The target was a cytochrome c from Nevskiaceae, and the sequence used may be just one domain of the protein. The binder was a nanobody aimed at a largely helical face.

Target sequence: MKKIFAIPGLAALGWLSLGWAASEFDMDLMQTVEDTAKDLVSNLSLADGPAAKANIADLDAMLAQVEDHYAQKGDAADAAAIAHDGRSLLGDIGRFVEAGDFDAANAKNSEFSKTCKSCHKVYKKS

Starting nanobody: QVQLQESGGGLVQAGGSLRLSCAASGSISDDAFMTWYRQAPGKQREWVATMISNGKLLYASSVEGRFTLSRDNAKNTVYLQMNSLKPEDTAVYYCNLHRNRVEYWGQGTQVTVSS

Modelled complex:
């Protein structure tokens, strides 16, 4: 019975333990956040400014949804703050992409990835 | 700069259908991020469905299989087709556009599903 990993795509890999947190927020949206973040890494490494800008815009919009959801709950201020911080980092990445500075954009994206890891820990507890 | 107007709400019996429209007062570019939210009285605003900039469609689990997003670029309009409506779908439905880190909201359209 190999059902364990069995759900790499549905398990939302880095989101397995967030399955219960996602009962308060939709799992498909969080999976799309993860997939879009992976696309951003790829597009920044290719120096594809237009594609990276599209990824940043989608991520910012989805994190605004996450921030709004947890701000409305009233007992998950740390989750809302982490989403807010992620949006700030995305703004910085976007400014570097606009300036054509993909080295700085990639470095800032590493900070953004750590924010995603922090979100995992918080959403898991929620 | 961009104005959104929802329409298509109304009163419908359970099991019925409605189509909501969200018309933008300007060109919706291919990088538009469009979302439907809903809010019932006394409840938190709830995410319903999203069309991300590459055309991928996302649905809340409570509506998946019953609601369908679509887009008419010539009319700068996004649609939410709502089928098999239930009383718990009763809410004001809001359209949201994210573009360049700016949010635009419509004023909402009331959907009421009677049992």

On the target, the site centred on a helix carrying D58, D60, A61, M62, Q65 and D68, with D26, L29 and T32 alongside. Residues are numbered sequentially along each chain, not by an antibody scheme. All structures here were computed, and every effect on binding is a prediction from an interface score rather than an experimental measurement.

## Design 1: H98K + R101S

In the binder's CDR3, H98 rested against target D60 and A61, while R101 formed a salt bridge with D60 and a hydrogen bond to the backbone of target R87. Replacing them with lysine and serine was far inferior to the start by the score. No reliable pose emerged. Losing the contacts around D60 may have been costly, but the two edits cannot be separated.

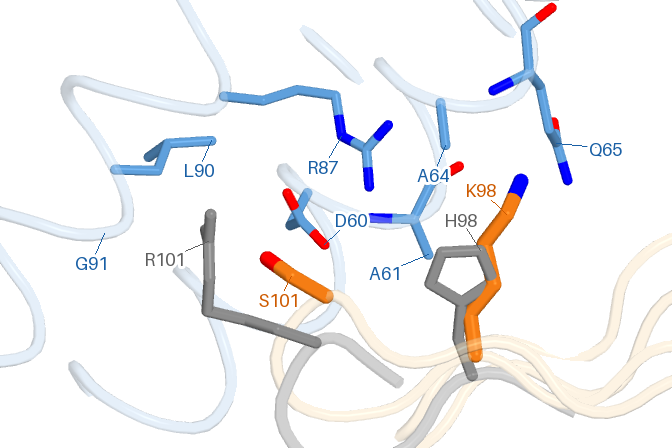
H98K + R101S laid onto the starting pose near target D60, A61 and R87, with old side chains gray, new ones orange and target residues blue. The close-ups each come from a single predicted structure, whose polar contacts are dashed; the text goes by what most predictions agree on, which may be fewer bonds.

## Design 2: F33Y

F33, in CDR1, lay across target D58, A61 and M62, and tyrosine added a hydroxyl to its ring. By the score, the result was inferior. The binder could not be placed with confidence, so no contacts explain why.

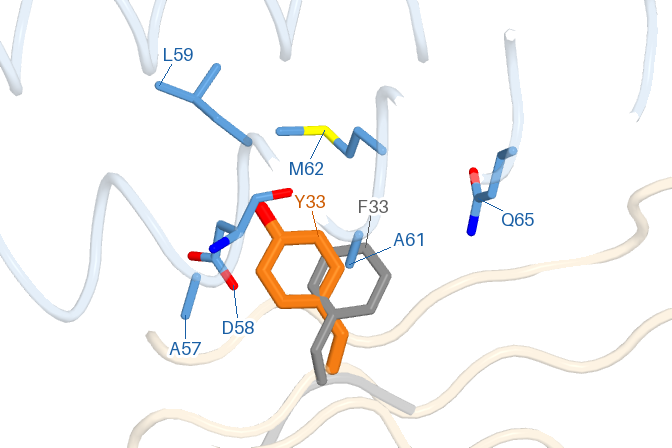
F33Y laid onto the starting pose beside target D58, A61 and M62.

## Design 3: S53T + K56Y

In CDR2, S53 hydrogen-bonded to target D58 through both backbone and side chain, and K56 only grazed target T32 and D35. The pair of edits proved far inferior to the start by the score. The pose was uncertain, and this design alone could not show which edit mattered.

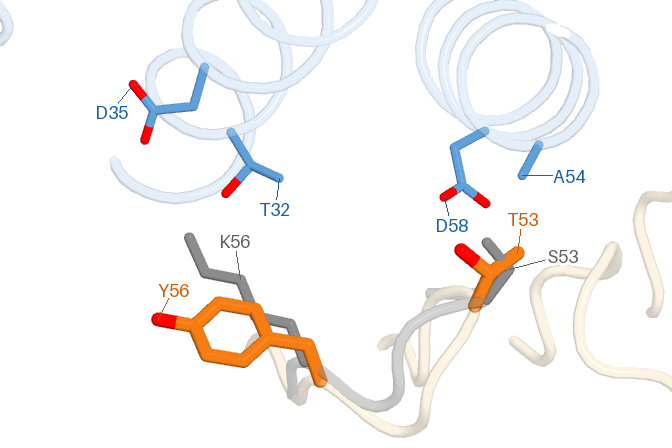
S53T + K56Y overlaid on the starting pose, with target T32, D35 and D58.

## Design 4: K56T

Here only K56, with its light touch on target T32 and D35, was changed. Threonine was far inferior by the score and gave no dependable pose. Such slight contacts do not account for the drop, though lysine's positive charge may have suited the acidic D35 nearby.

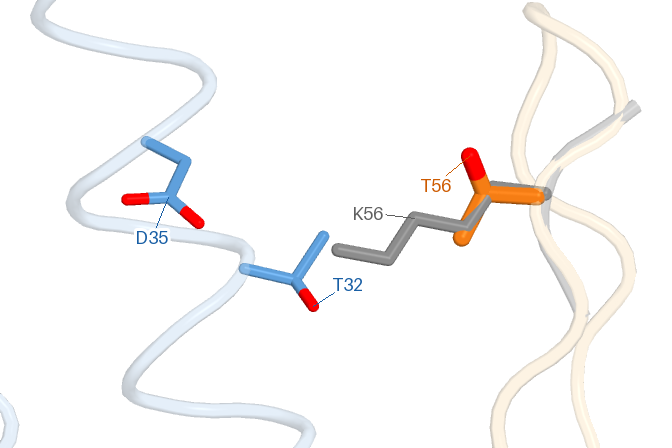
K56T overlaid on the starting pose, with target T32 and D35.

## Design 5: F33V + R101F

Valine replaced the CDR1 ring over target D58, A61 and M62, and phenylalanine replaced the CDR3 arginine paired with target D60. This design was superior by the score and became the running best, carrying both edits forward.

V33 still met D58 and A61. F101 gave up the salt bridge and spread over target I56, D60, L90, G91 and G94, where aliphatic side chains and glycines plausibly offered a good bed for a ring. Binder I52 also settled against D58 and M62, and binder W47 gained a hydrogen bond to target Q65. Neither edit can take the credit alone.

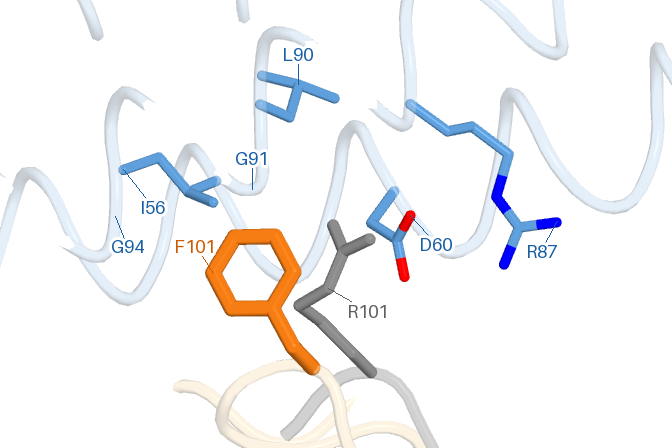
R101F among target I56, D60, L90, G91 and G94.

## Design 6: I52N

I52, in CDR2, now leaned on target D58 and M62. Swapping it for polar asparagine left the score about level, and the edit was not kept. N52 held on to D58 alone, and binder K56 lost a hydrogen bond to target T32. New framework contacts, from Q44 to the backbone of target H69 and from W47 to target L29, may have compensated.

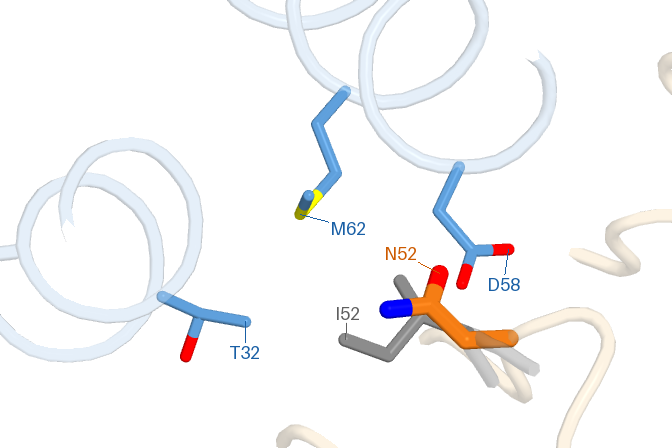
I52N with target T32, D58 and M62.

## Design 7: L58F

The CDR2 residue L58 sat against target L29. With phenylalanine there, the design was inferior to the running best by the score. The ring met target T32 and M62 instead, while binder F101 lost its packing on target D60 and L90. Extra bulk at one end of the interface may have disturbed the other.

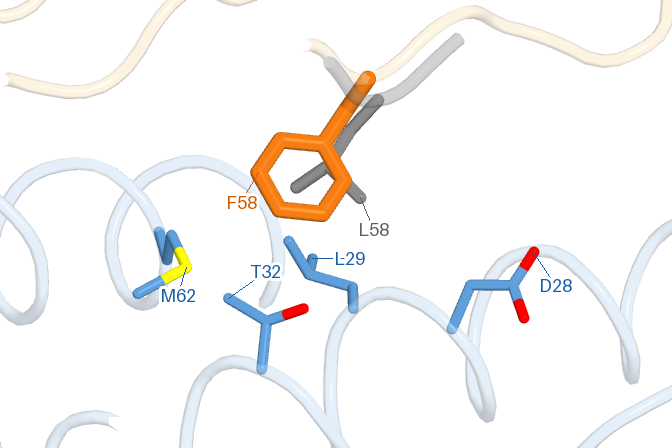
L58F with target L29, T32 and M62.

## Design 8: V33Y

Tyrosine replaced V33, which contacted target D58 and A61. The score hardly moved, and valine stayed. Y33 reached further, to target M62 and Q65, and hydrogen-bonded to Q65. However, binder W47 lost its own bond to Q65, and binder I52 lost its packing on D58 and M62. The ring seems to have taken over its neighbours' contacts for no net gain.

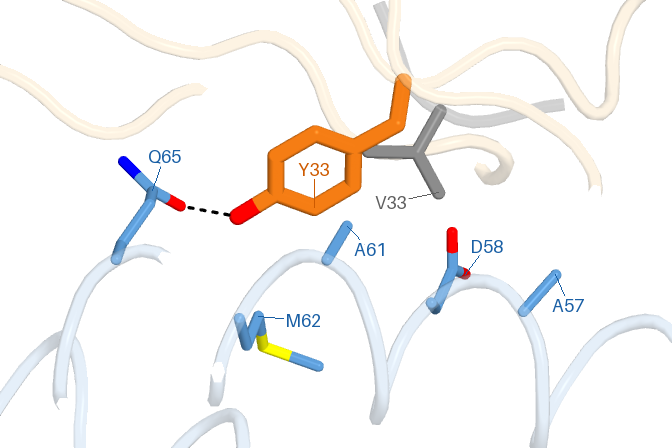
V33Y beside target D58, A61, M62 and Q65.

## Design 9: Y59I

Y59, in CDR2, had no lasting contact with the target. Isoleucine was about equal by the score and was not adopted. It brushed target F25, which binder S61 now also contacted, but these additions were probably too peripheral to matter.

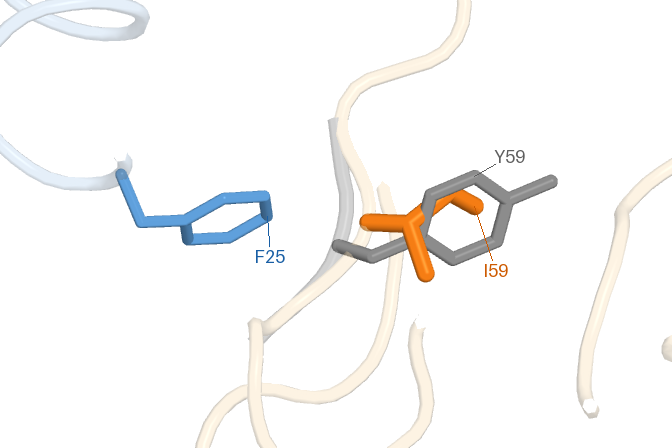
Y59I near target F25.

## Design 10: D31T + L58Q + F101L

Each CDR received an edit: D31 had rested on target A54, L58 on target L29, and F101 on the patch around target I56 and L90. Together they were inferior by the score.

T31 kept A54, and Q58 traded L29 for a hydrogen bond to target T32. L101 covered only target D60 and G91, and binder I52 lost target M62. Reduced nonpolar contact is a likely cause, though no edit was isolated.

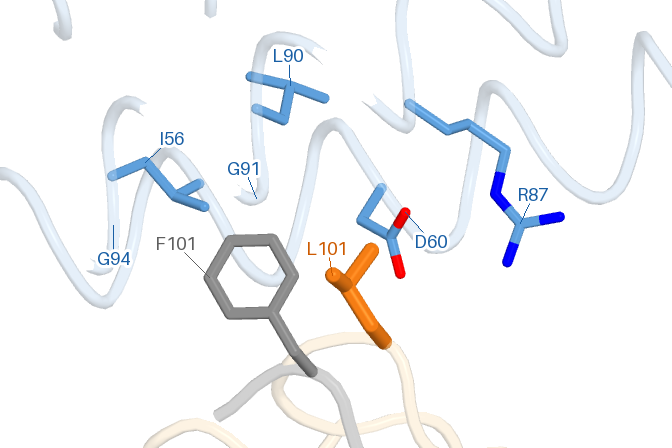
F101L with target I56, D60, L90 and G91.

## Design 11: I52T + F101Y + E103Y

Before these edits, I52 met target D58 and M62, F101 covered its patch, and E103 in CDR3 skimmed target R87. The score placed this combination as inferior to the running best.

T52 scarcely reached D58. Y101 left target D60, L90 and G91 for K53 and E98, keeping I56 and G94. Y103 hydrogen-bonded to D60, while binder H98 switched its bond from D60 to the backbone of target A57. This CDR3 rearrangement may have been unfavorable, although binder W47 and K56 lost hydrogen bonds too.

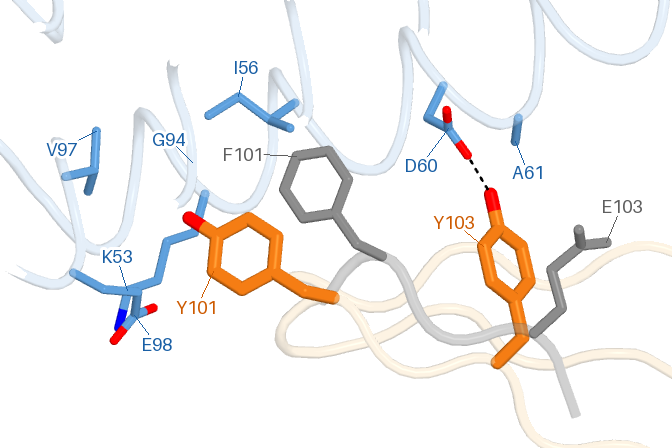
F101Y + E103Y with target K53, I56, D60 and E98.

## Design 12: V33L

V33, on target D58 and A61, was lengthened to leucine. The design came out inferior by the score. L33 kept both contacts and added target A57, so the contacts alone do not explain the decline.

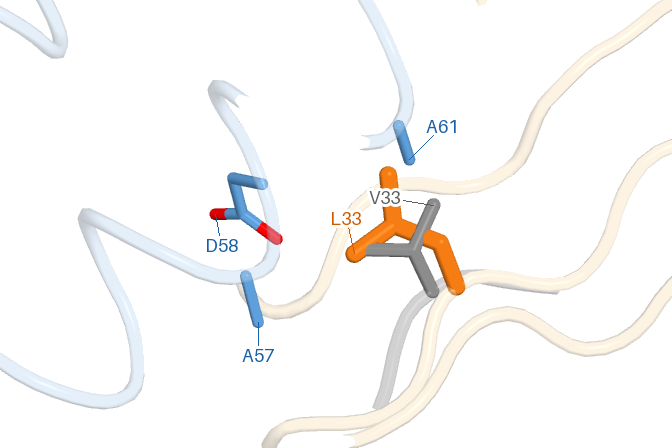
V33L beside target A57, D58 and A61.

## Design 13: S53T

S53 held target D58 through backbone and side-chain hydrogen bonds. Threonine, this time on its own, was superior by the score and joined the running best.

T53 preserved those bonds and also packed against D58, although binder V33 no longer did. Its extra methyl group probably improved the fit while the hydroxyl kept its role. Together with design 4, this points to K56Y as the likelier problem in design 3.

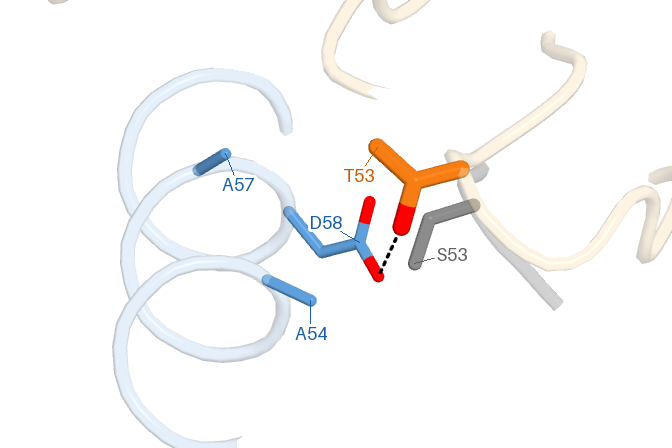
S53T with target A54, A57 and D58.

## Design 14: D31N + I52L + E103Q

Two acidic binder residues became amides: D31, which now grazed target A57, and E103, which grazed target A64 and R87. I52, on target D58 and M62, became leucine. Superior by the score, this design became the running best with all three edits.

L52 kept the same partners, N31 and Q103 stayed at the fringe, and binder K56 lost its hydrogen bond to target T32. The contacts offer little explanation. Shedding negative charge near an acidic surface may have helped, as may leucine's different shape.

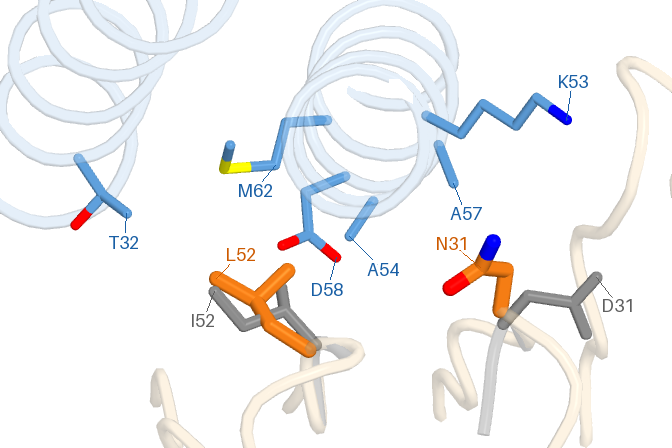
D31N + I52L with target K53, A54, A57, D58 and M62.

## Design 15: T35V + L52A

T35, in CDR1, hydrogen-bonded to target Q65, and L52 lay against target D58 and M62. Removing the hydroxyl from one and shortening the other was inferior by the score. V35 only skimmed Q65, and A52 hardly reached D58. Since position 52 had tolerated losing M62 in design 6, the missing hydrogen bond is a reasonable suspect, but either edit could have contributed.

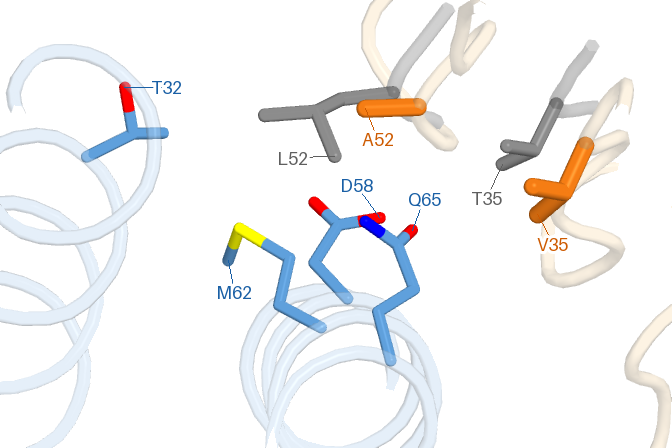
T35V + L52A with target D58, M62 and Q65.

## Design 16: V33F

V33, by now packed only against target A61, was returned to the original phenylalanine. By the score, the reversion was far inferior.

F33 regained target D58 and M62, and binder L58 picked up target L29, while binder K56 lost its packing on target T32. The ring may have crowded the neighbouring CDR2. Size cannot be the whole story, because tyrosine had matched valine in an earlier background.

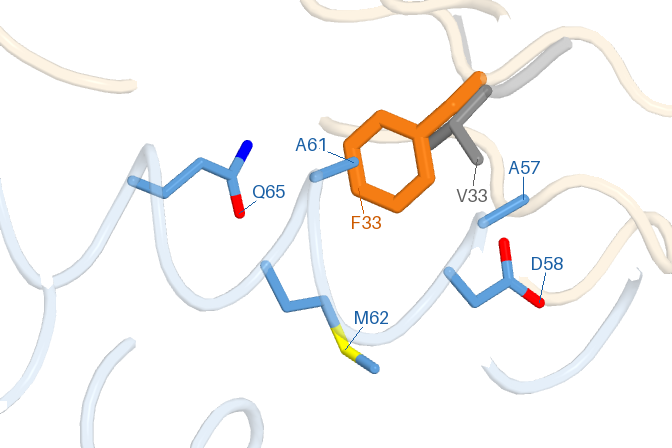
V33F beside target D58, A61, M62 and Q65.

## Design 17: N31D + Y59L + F101L

N31 lightly touched target K53, A54 and A57, Y59 grazed target D26, and F101 covered target I56, D60, L90 and G91. Changing all three gave a design inferior by the score.

D31 and L59 stayed marginal, while L101 again failed to reach I56 and L90. Binder L58 gained target M62, but W47 lost target L29 and S61 lost its backbone bond to D26. Both designs containing F101L fell behind, which suggests the ring mattered, although neither tested it alone.

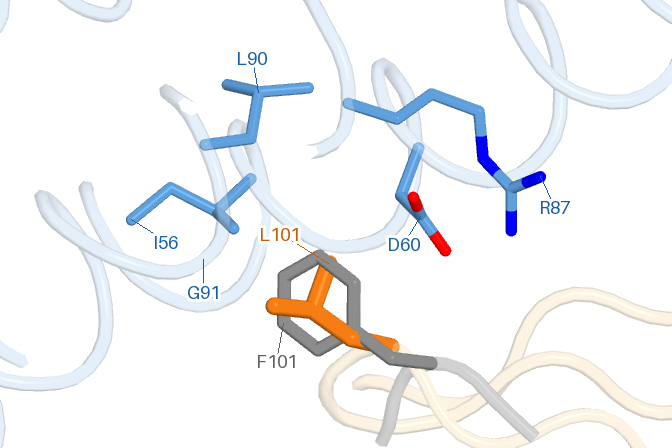
F101L among target I56, D60, R87, L90 and G91.

## What the target wants

The best overall was design 14, far superior to the start by the score and with a confidently predicted interface. It carried D31N + F33V + I52L + S53T + R101F + E103Q.

Final nanobody: QVQLQESGGGLVQAGGSLRLSCAASGSISDNAVMTWYRQAPGKQREWVATMLTNGKLLYASSVEGRFTLSRDNAKNTVYLQMNSLKPEDTAVYYCNLHRNFVQYWGQGTQVTVSS

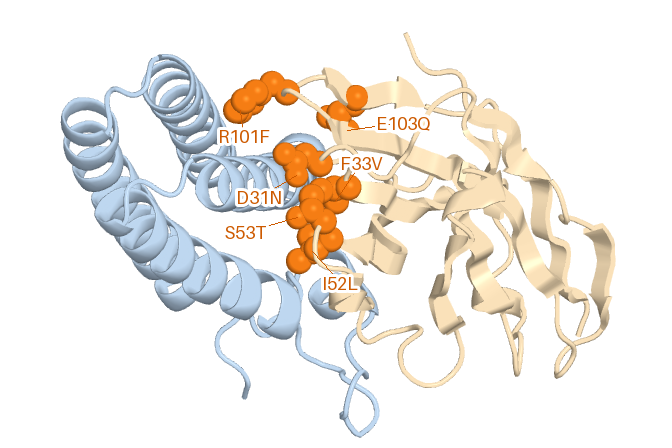
The whole final complex, with the target pale blue, the binder pale orange and side chains that differ from the start as orange spheres.

The predictions favor a binder that combines hydrogen bonds along the central helix with well-fitted nonpolar packing. In the best design, binder T53 bonded to target D58, H98 to target D60, and T35, W47 and T50 to target Q65. The framework held the edges, with R45 in a salt bridge to target D68, Q44 against target Q72 and S61 bonded to target D26.

Among the binder's edited positions, they favor threonine at 53, compact valine at 33, lysine at 56 and leucine at 58. With less certainty, because the edits came in groups, they favor phenylalanine at 101 over target I56 and L90, leucine at 52, and neutral amides at 31 and 103.

They argue against leucine or phenylalanine at 33, phenylalanine at 58 and replacing K56, and probably against shrinking F101 or removing the hydroxyl of T35. Touching more of the target was not enough: at position 33, larger side chains added contacts without ever improving on valine's predicted binding.